# Mutating a minibinder against an HTH iclR-type domain-containing protein

The starting design is a 66-residue minibinder that lays two strands and a helix against its target, an HTH iclR-type domain-containing protein from an unclassified Pyrobaculum. All structures and binding outcomes here are computed, not measured.

Target sequence: MIKALGRGRDYAVDISDLAKGLEELAGLDFDAVALAGGPRALILLTFITASLKGIKIYVLPEYAPDPIEATALSKVFHLTCLSPAKLRVLAEADGPADEVARRLGLDTTTVYRHLEALAERGLIVSEGSRRKIYRGEDVVRVLAQLVLKHFTNKKG

Starting binder: DPDPSDIDVLFVVDPPKNKEEKKRIAKFAKRFKRFLEKETGKNVDIYFVSSENYDSEKFEELRELV

The two are predicted to dock like this:
């Protein structure tokens, strides 16, 4: 059941039914979420919904002075569909293509094509025009390593 | 001139059980609001969300403190 509580701009979400909770959260249109507390199921559903909507996610530990921006964690939803070759490149995506290729022991042209495909998907950024520098967030590189370890043994 | 755009934040929290928790949550939300306004240069609006059984009047009172 979706609760329409637009008056006062506060929301109650039914988390006793995970599908209903997701539907209710998906119906909300916000620019960012702040995970400050609340039931653990609600935190998980809100993280998933925000990740799929592509909006910023902050974790607010009460004892810490600064919020933790957790948006990069949402990129895990885009990694399991990548080829092992792209995941290997993503895990090492730091610097120009020739340096990344050297670290991987792979052909520079092949690595460059993977880096460009990853950048087009928004998983890394590139700067420059003649000798592009590629950068992936540390969290995304670690996630790529974990996906490689877990999902690339042809288990599915 | 067009109005400045606002940033709407979904702030996930347990409903306060008493006046002291209400003040604590309000301070917490206000601290985050200030942080994000500084980072973005935009007005930030906080909207509280929790599981069922919350009292919407208590959330409205909470926002007035933020």
């Amino acid at each position: 059941m979706i609760k329409a509580l637009g008056r006062g701009r506060d929301y109650a979400v039914d988390i006793s039914d995970l599908a209903k909770g997701l539907e209710e959260l998906a119906g909300l249109d916000f620019d960012a979420v702040a995970l400050a507390g609340g039931p653990r199921a609600l935190i998980l559903l809100t993280f998933i919904t925000a990740s799929l909507k592509g909006i910023k996610i902050y974790v607010l530990p009460e004892y810490a002075p600064d919020p933790i921006e957790a948006t990069a964690l949402s990129k895990v939803f885009h990694l399991t569909c990548l080829s092992p070759a792209k995941l290997r490149v993503l895990a090492e995506a730091d610097g120009p293509a020739d340096e990344v290729a050297r670290r991987l022991g792979l052909d520079t042209t092949t690595v460059y094509r993977h880096l460009e495909a990853l950048a087009e998907r928004g998983l890394i950024v590139s700067e420059g025009s003649r000798r592009k520098i590629y950068r992936g967030e540390d969290v995304v590189r670690v996630l790529a390593q974990l996906v490689l370890k877990h999902f690339t043994n042809k288990k599915g | 001139d067009p109005d400045p755009s606002d940033i709407d934040v979904l702030f996930v929290v347990d409903p306060p059980k008493n006046k002291e928790e209400k003040k604590r949550i309000a301070k917490f939300a206000k601290r985050f609001k200030r942080f994000l306004e500084k980072e973005t240069g935009k007005n930030v609006d906080i909207y509280f969300v929790s599981s069922e059984n919350y009292d919407s009047e208590k959330f409205e009172e909470l926002r007035e403190l933020v």

The binder's first strand, Asp8 to Val12, pairs with the target backbone from Asp31 to Gly37. Its second strand and the following loop run along the target loop around Tyr11. From its first helix, Phe28, Phe32 and Phe35 cover a largely hydrophobic patch that includes target Tyr58, Leu60 and Pro67. Each candidate is made from the template, meaning the best design so far.

## D6N/F48M/S56D

Binder Asp6 grazes target Asp31, Phe48 lies against target Asp10, and Ser56 makes no lasting contact. For D6N/F48M/S56D, predicted binding is steady, so the starting design remains the template.

Met48 keeps the backbone hydrogen bonds to target Asp10 and Tyr11, which suggests that this pairing needs no aromatic ring.

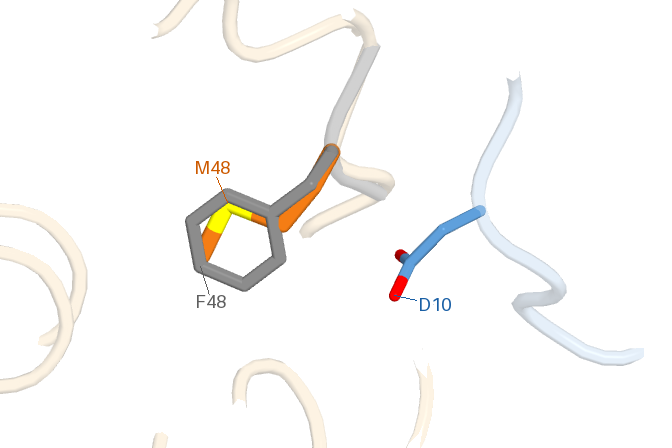
F48M beside target Asp10, with the old side chain gray, the new one orange and target residues blue. In every panel, a dashed line is a polar contact in that particular model; a bond that most other predictions lack is treated as absent in the text.

## D14H/S50L

Binder Asp14 rests on target Gly38, while Ser50 pairs with the backbone of target Tyr11 and Val13. Against the template, D14H/S50L likely ties on modelled binding and is not kept.

His14 only brushes target Gly37 and Gly38. Leu50 preserves the pairing, presumably because those bonds use main-chain atoms.

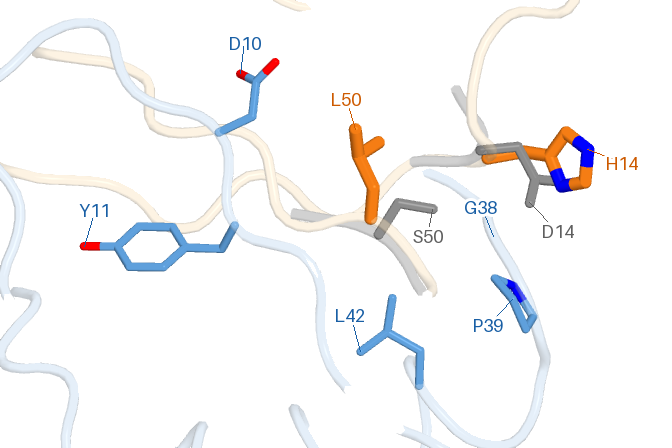
S50L and D14H with target Asp10, Tyr11, Gly38, Pro39 and Leu42.

## V12I/V49A

Binder Val12 sits against target Leu35, Leu42 and Thr46, and Val49 against target Tyr11. The V12I/V49A form is predicted to grip the target about as tightly, and the template stands.

Both replacements keep the same partners, so these sites seem to tolerate modest changes in nonpolar bulk, at least in combination.

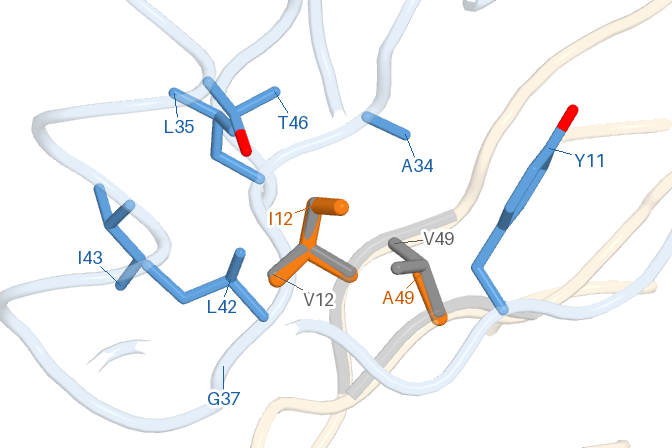
V12I and V49A among target Tyr11, Leu35, Leu42 and Thr46.

## V13I/F35W

Binder Val13 skims target Gly37 and Gly38, and Phe35 leans on target Tyr58 and Pro67. Per the model, V13I/F35W probably enhances recognition of the target, and it becomes the template.

Trp35 offers the same partners a broader ring, while Ile13 just reaches target Pro39. Elsewhere, binder Asp8 gains a salt bridge to target Arg7, though Leu10 loses some packing. Better surface burial could explain the gain, but neither mutation can be credited alone.

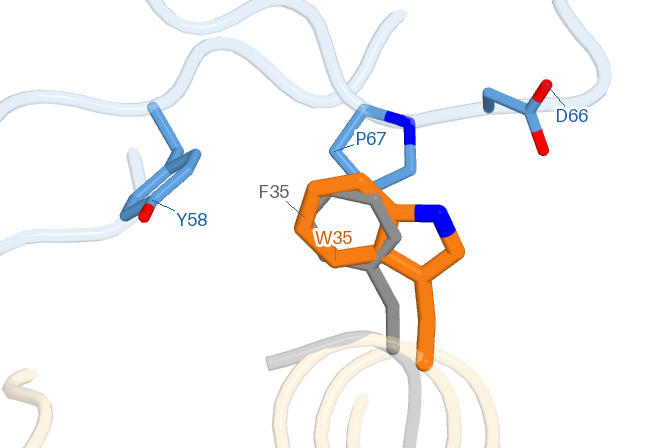
F35W with target Tyr58, Asp66 and Pro67.

## D8H/V9R/W35Q

Binder Asp8 bridges to target Arg7 and pairs with the target strand, Val9 contacts target Ala32 and Val33, and Trp35 covers target Tyr58 and Pro67. The binder with D8H/V9R/W35Q is predicted to underperform the template by a wide margin and is dropped.

The model cannot place it reliably, so there are no new contacts to read. A charge at position 9 and a polar amide at 35 may both suit their nonpolar surroundings poorly, but the mutations' effects cannot be separated.

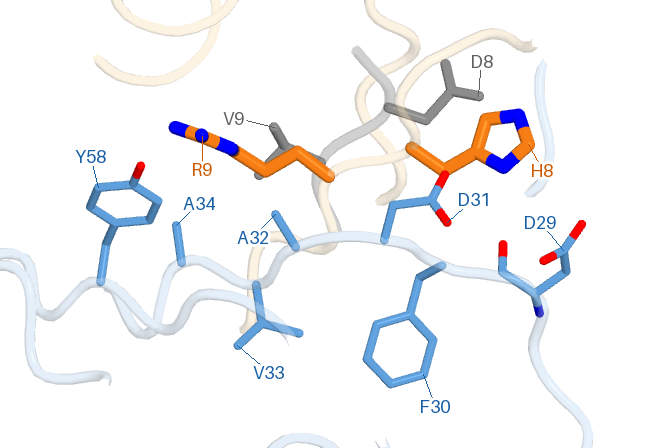
D8H and V9R with target Asp29 through Ala34 and Tyr58.

## D8G/F28W/R63Q

The side chain of binder Asp8 lies by target Arg7, Phe30 and Asp31. Binder Phe28 covers target Ala36 and Leu60, and Arg63 forms a salt bridge with target Asp10. Once D8G/F28W/R63Q is made, the binder is expected to hold on about as tightly as the template, which stays.

Gly8 retains the backbone bonds, Trp28 extends to target Glu62, and Gln63 hydrogen-bonds to target Asp10 and the Arg9 backbone. These new contacts may offset the lost salt bridges.

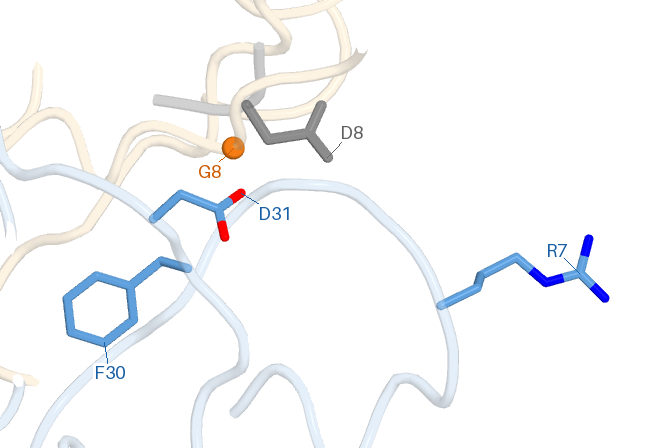
D8G with target Arg7, Phe30 and Asp31.

## F28L/R63E

This candidate shrinks binder Phe28, which sits on target Ala36 and Leu60, and reverses the charge of Arg63, the partner of target Asp10. Computed binding holds steady, and neither mutation is carried forward.

Leu28 keeps only target Leu60, and Glu63 just grazes target Arg9. Neither the ring nor this salt bridge appears essential.

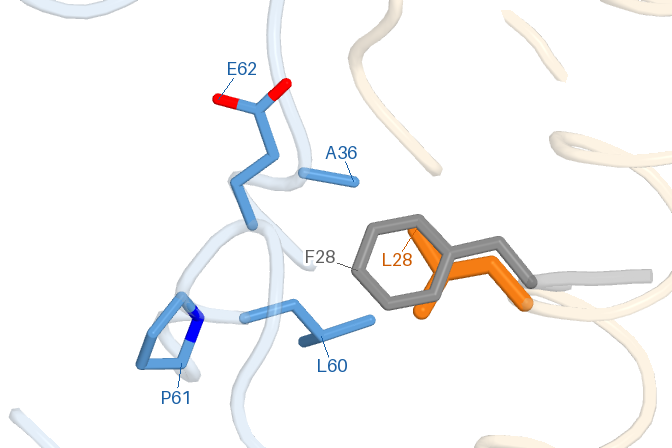
F28L with target Ala36, Leu60, Pro61 and Glu62.

## D8N/S50Y

Binder Asp8 attracts target Arg7 but also lies close to the target's negative Asp31, while Ser50 makes only backbone bonds, to target Tyr11 and Val13. In the prediction, D8N/S50Y likely ties with the template and is set aside.

Asn8 keeps the strand pairing but loses both the attraction and the repulsion, which may roughly cancel. Tyr50 adds packing against target Asp10 and Ala12, while binder Arg63 loses its salt bridge.

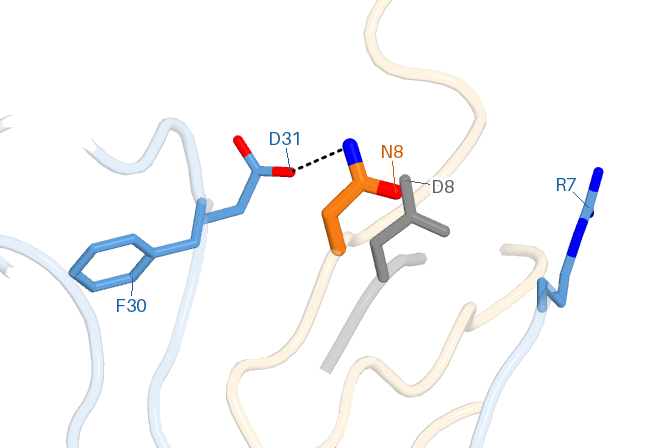
D8N with target Arg7, Phe30 and Asp31.

## D8A

Here binder Asp8, next to target Arg7, Phe30 and Asp31, changes on its own. The D8A form is predicted to grip the target more tightly and becomes the template.

Ala8 keeps the backbone bonds to target Asp31 and Ala32. Binder Leu36 now meets target Tyr58, and Val49 shifts from target Tyr11 to Leu42. Relief of the repulsion from target Asp31 may help, but glycine and asparagine also removed that charge, alongside other mutations, without a gain. The benefit may depend on context, and the contacts do not fully explain it.

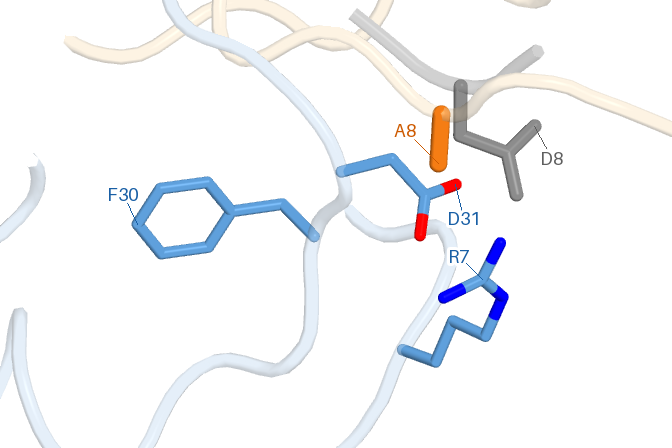
D8A with target Arg7, Phe30 and Asp31.

## Y47T/V49Y/S51V

Binder Tyr47 lies on target Gly8 and Arg9, Val49 on target Leu42, and Ser51 on target Ile15 and Pro39. Per the model, Y47T/V49Y/S51V probably impairs recognition, so the template is unchanged.

Thr47 contacts target Tyr11 and Phe30 instead, Val51 keeps its neighbours, and Tyr49 additionally reaches target Tyr11, Val13, Leu25 and Leu28. Such broad packing does not explain a loss. Perhaps burying a bulky tyrosine with its hydroxyl is costly, or the ring at 47 is missed.

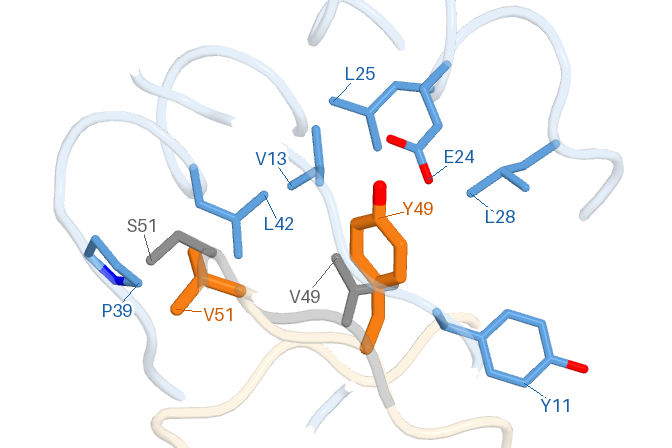
V49Y and S51V with target Tyr11, Val13, Leu25, Leu28, Pro39 and Leu42.

## F11V/F32I/E52A

Binder Phe11 and Phe32 together cover target Ala34, Ala36, Tyr58, Leu60 and Pro67, while Glu52 brushes target Ala12. The binder with F11V/F32I/E52A underperforms the template in the model and is discarded.

Val11 hardly reaches the alanines, and Ile32 keeps only target Ala34 and Pro67, so neither touches target Leu60. The thinner hydrophobic cover probably outweighs the backbone bond that Ala52 makes to target Val13.

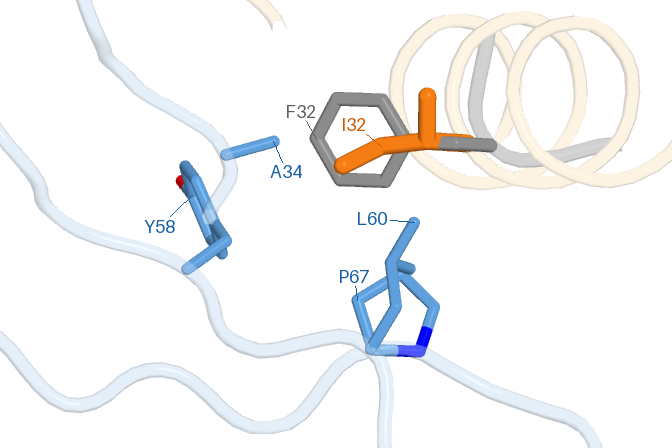
F32I with target Ala34, Tyr58, Leu60 and Pro67.

## S50V

Binder Ser50 holds target Tyr11 and Val13 through its main chain. With S50V made, the binder is expected to grip about as tightly as the template, so serine stays.

Val50 keeps those bonds and adds contact with target Ala12. As with leucine and tyrosine here, the backbone seems to matter more than the side chain.

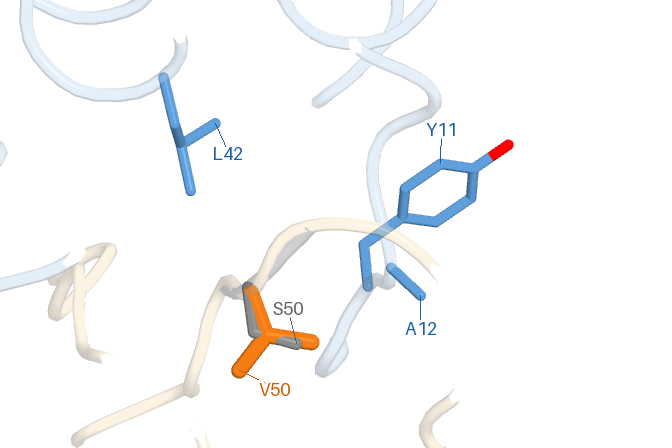
S50V with target Tyr11, Ala12 and Leu42.

## D14S

Binder Asp14 rests against target Gly38 and hydrogen-bonds to its backbone. For D14S, predicted binding is essentially level, and the template stands.

Ser14 gives up the packing but keeps the hydrogen bond, suggesting that the negative charge contributes little.

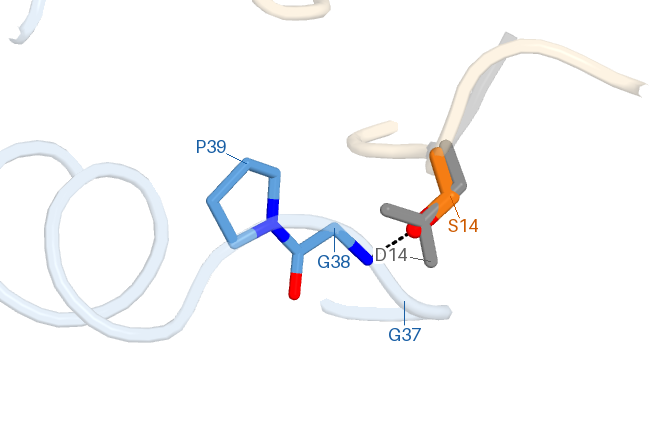
D14S with target Gly37, Gly38 and Pro39.

## V9F/F11I/V12I

On the binder's first strand, Val9 meets target Ala32 and Val33; Phe11 meets target Ala34, Ala36 and Leu60; and Val12 meets target Leu35, Leu42 and Thr46. Against the template, V9F/F11I/V12I likely loses heavily on predicted binding and is dropped.

No trustworthy bound arrangement emerges. Ile12 was tolerated earlier, so suspicion falls on crowding at 9, loss of the ring at 11, or both.

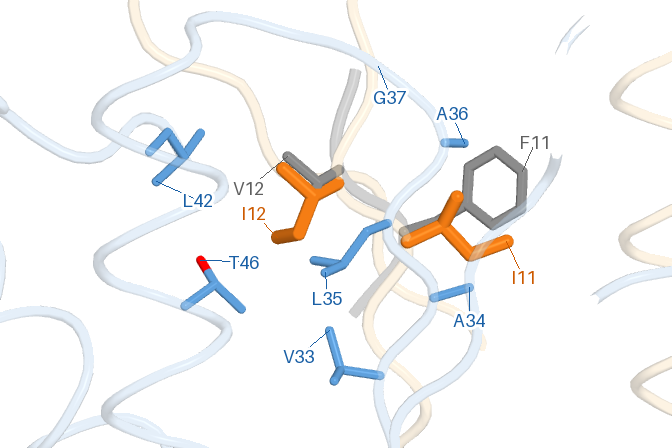
V12I and F11I with target Val33 through Gly37, Leu42 and Thr46.

## D1S/D14S/F28R

Binder Asp1 has no stable partner, Asp14 contacts target Gly38, and Phe28 lies over target Ala36 and Leu60. The D1S/D14S/F28R form is modelled as gripping more tightly and becomes the template.

Ser1 stays free, and Ser14 only skims the target. Arg28 hydrogen-bonds to the backbone of target Ala36 and Leu60 and forms a salt bridge with target Glu62. A long side chain with a positive tip plausibly suits this acidic rim of the hydrophobic patch. D14S alone was neutral, but no candidate separates F28R from D1S, so the gain belongs to the set.

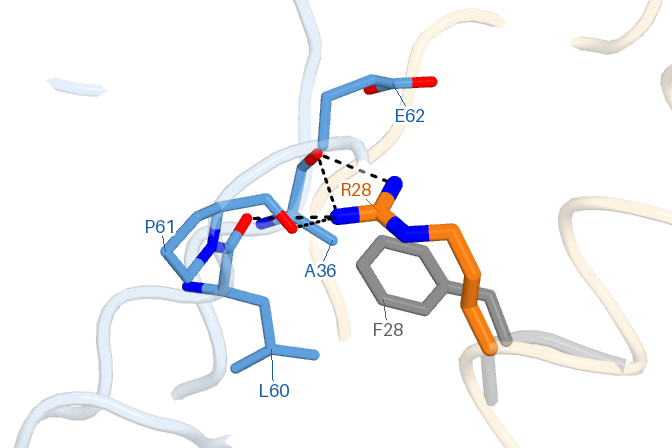
F28R with target Ala36, Leu60, Pro61 and Glu62.

## D6E/A8D/R24A

Binder Asp6 makes a backbone hydrogen bond to target Arg7, Ala8 pairs with target Asp31 and Ala32, and Arg24 grazes target Glu62 and Tyr63. Per the model, D6E/A8D/R24A probably leaves recognition intact, and the template is retained.

Glu6 brushes target Asp31, Ala24 is out of contact, and binder Arg28 loses its salt bridge. Asp8 again attracts target Arg7 while sitting near target Asp31. The contacts do not explain why undoing D8A has no apparent cost here, though the accompanying mutations may compensate.

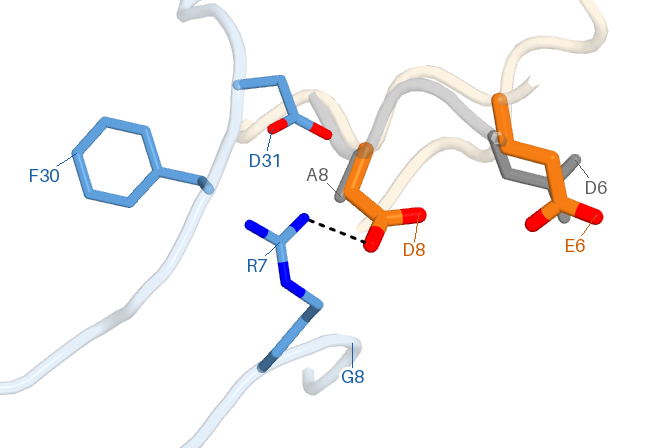
A8D and D6E with target Arg7, Gly8, Phe30 and Asp31.

## The design with D1S/D8A/V13I/D14S/F28R/F35W

The best design overall accumulates V13I/F35W, D8A and D1S/D14S/F28R. It is predicted to bind far better than the start, with a confidently modelled interface.

Final binder: SPDPSDIAVLFVISPPKNKEEKKRIAKRAKRFKRWLEKETGKNVDIYFVSSENYDSEKFEELRELV

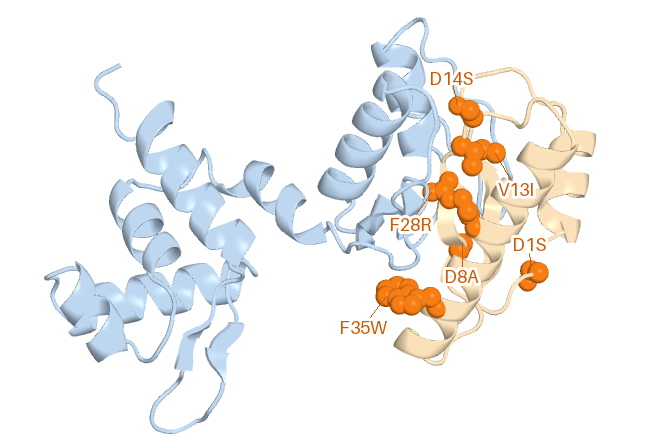
The whole final complex, with the target pale blue, the binder pale orange and the side chains that differ from the start as orange spheres.

The predictions favor a binder that pairs its backbone with the target along binder positions 8 to 12 and 48 to 50. On the first stretch, they favor alanine at 8, though that depends on context, a compact valine at 9, and aliphatic side chains at 10 and 12. On the second, they favor keeping Tyr47 and a small nonpolar residue at 49.

Over target Tyr58, Leu60 and Pro67, the favored cover is aromatic: binder Phe11, Phe32 and Trp35. Binder position 28 accepts several hydrophobic residues, but the best design has arginine there, facing target Glu62. Binder positions 14, 50 and 63 appear permissive.

The changes to avoid, each seen only in combination, are bulk or charge at 9, smaller side chains at 11 and 32, a polar residue at 35, and moving the tyrosine from 47 to 49.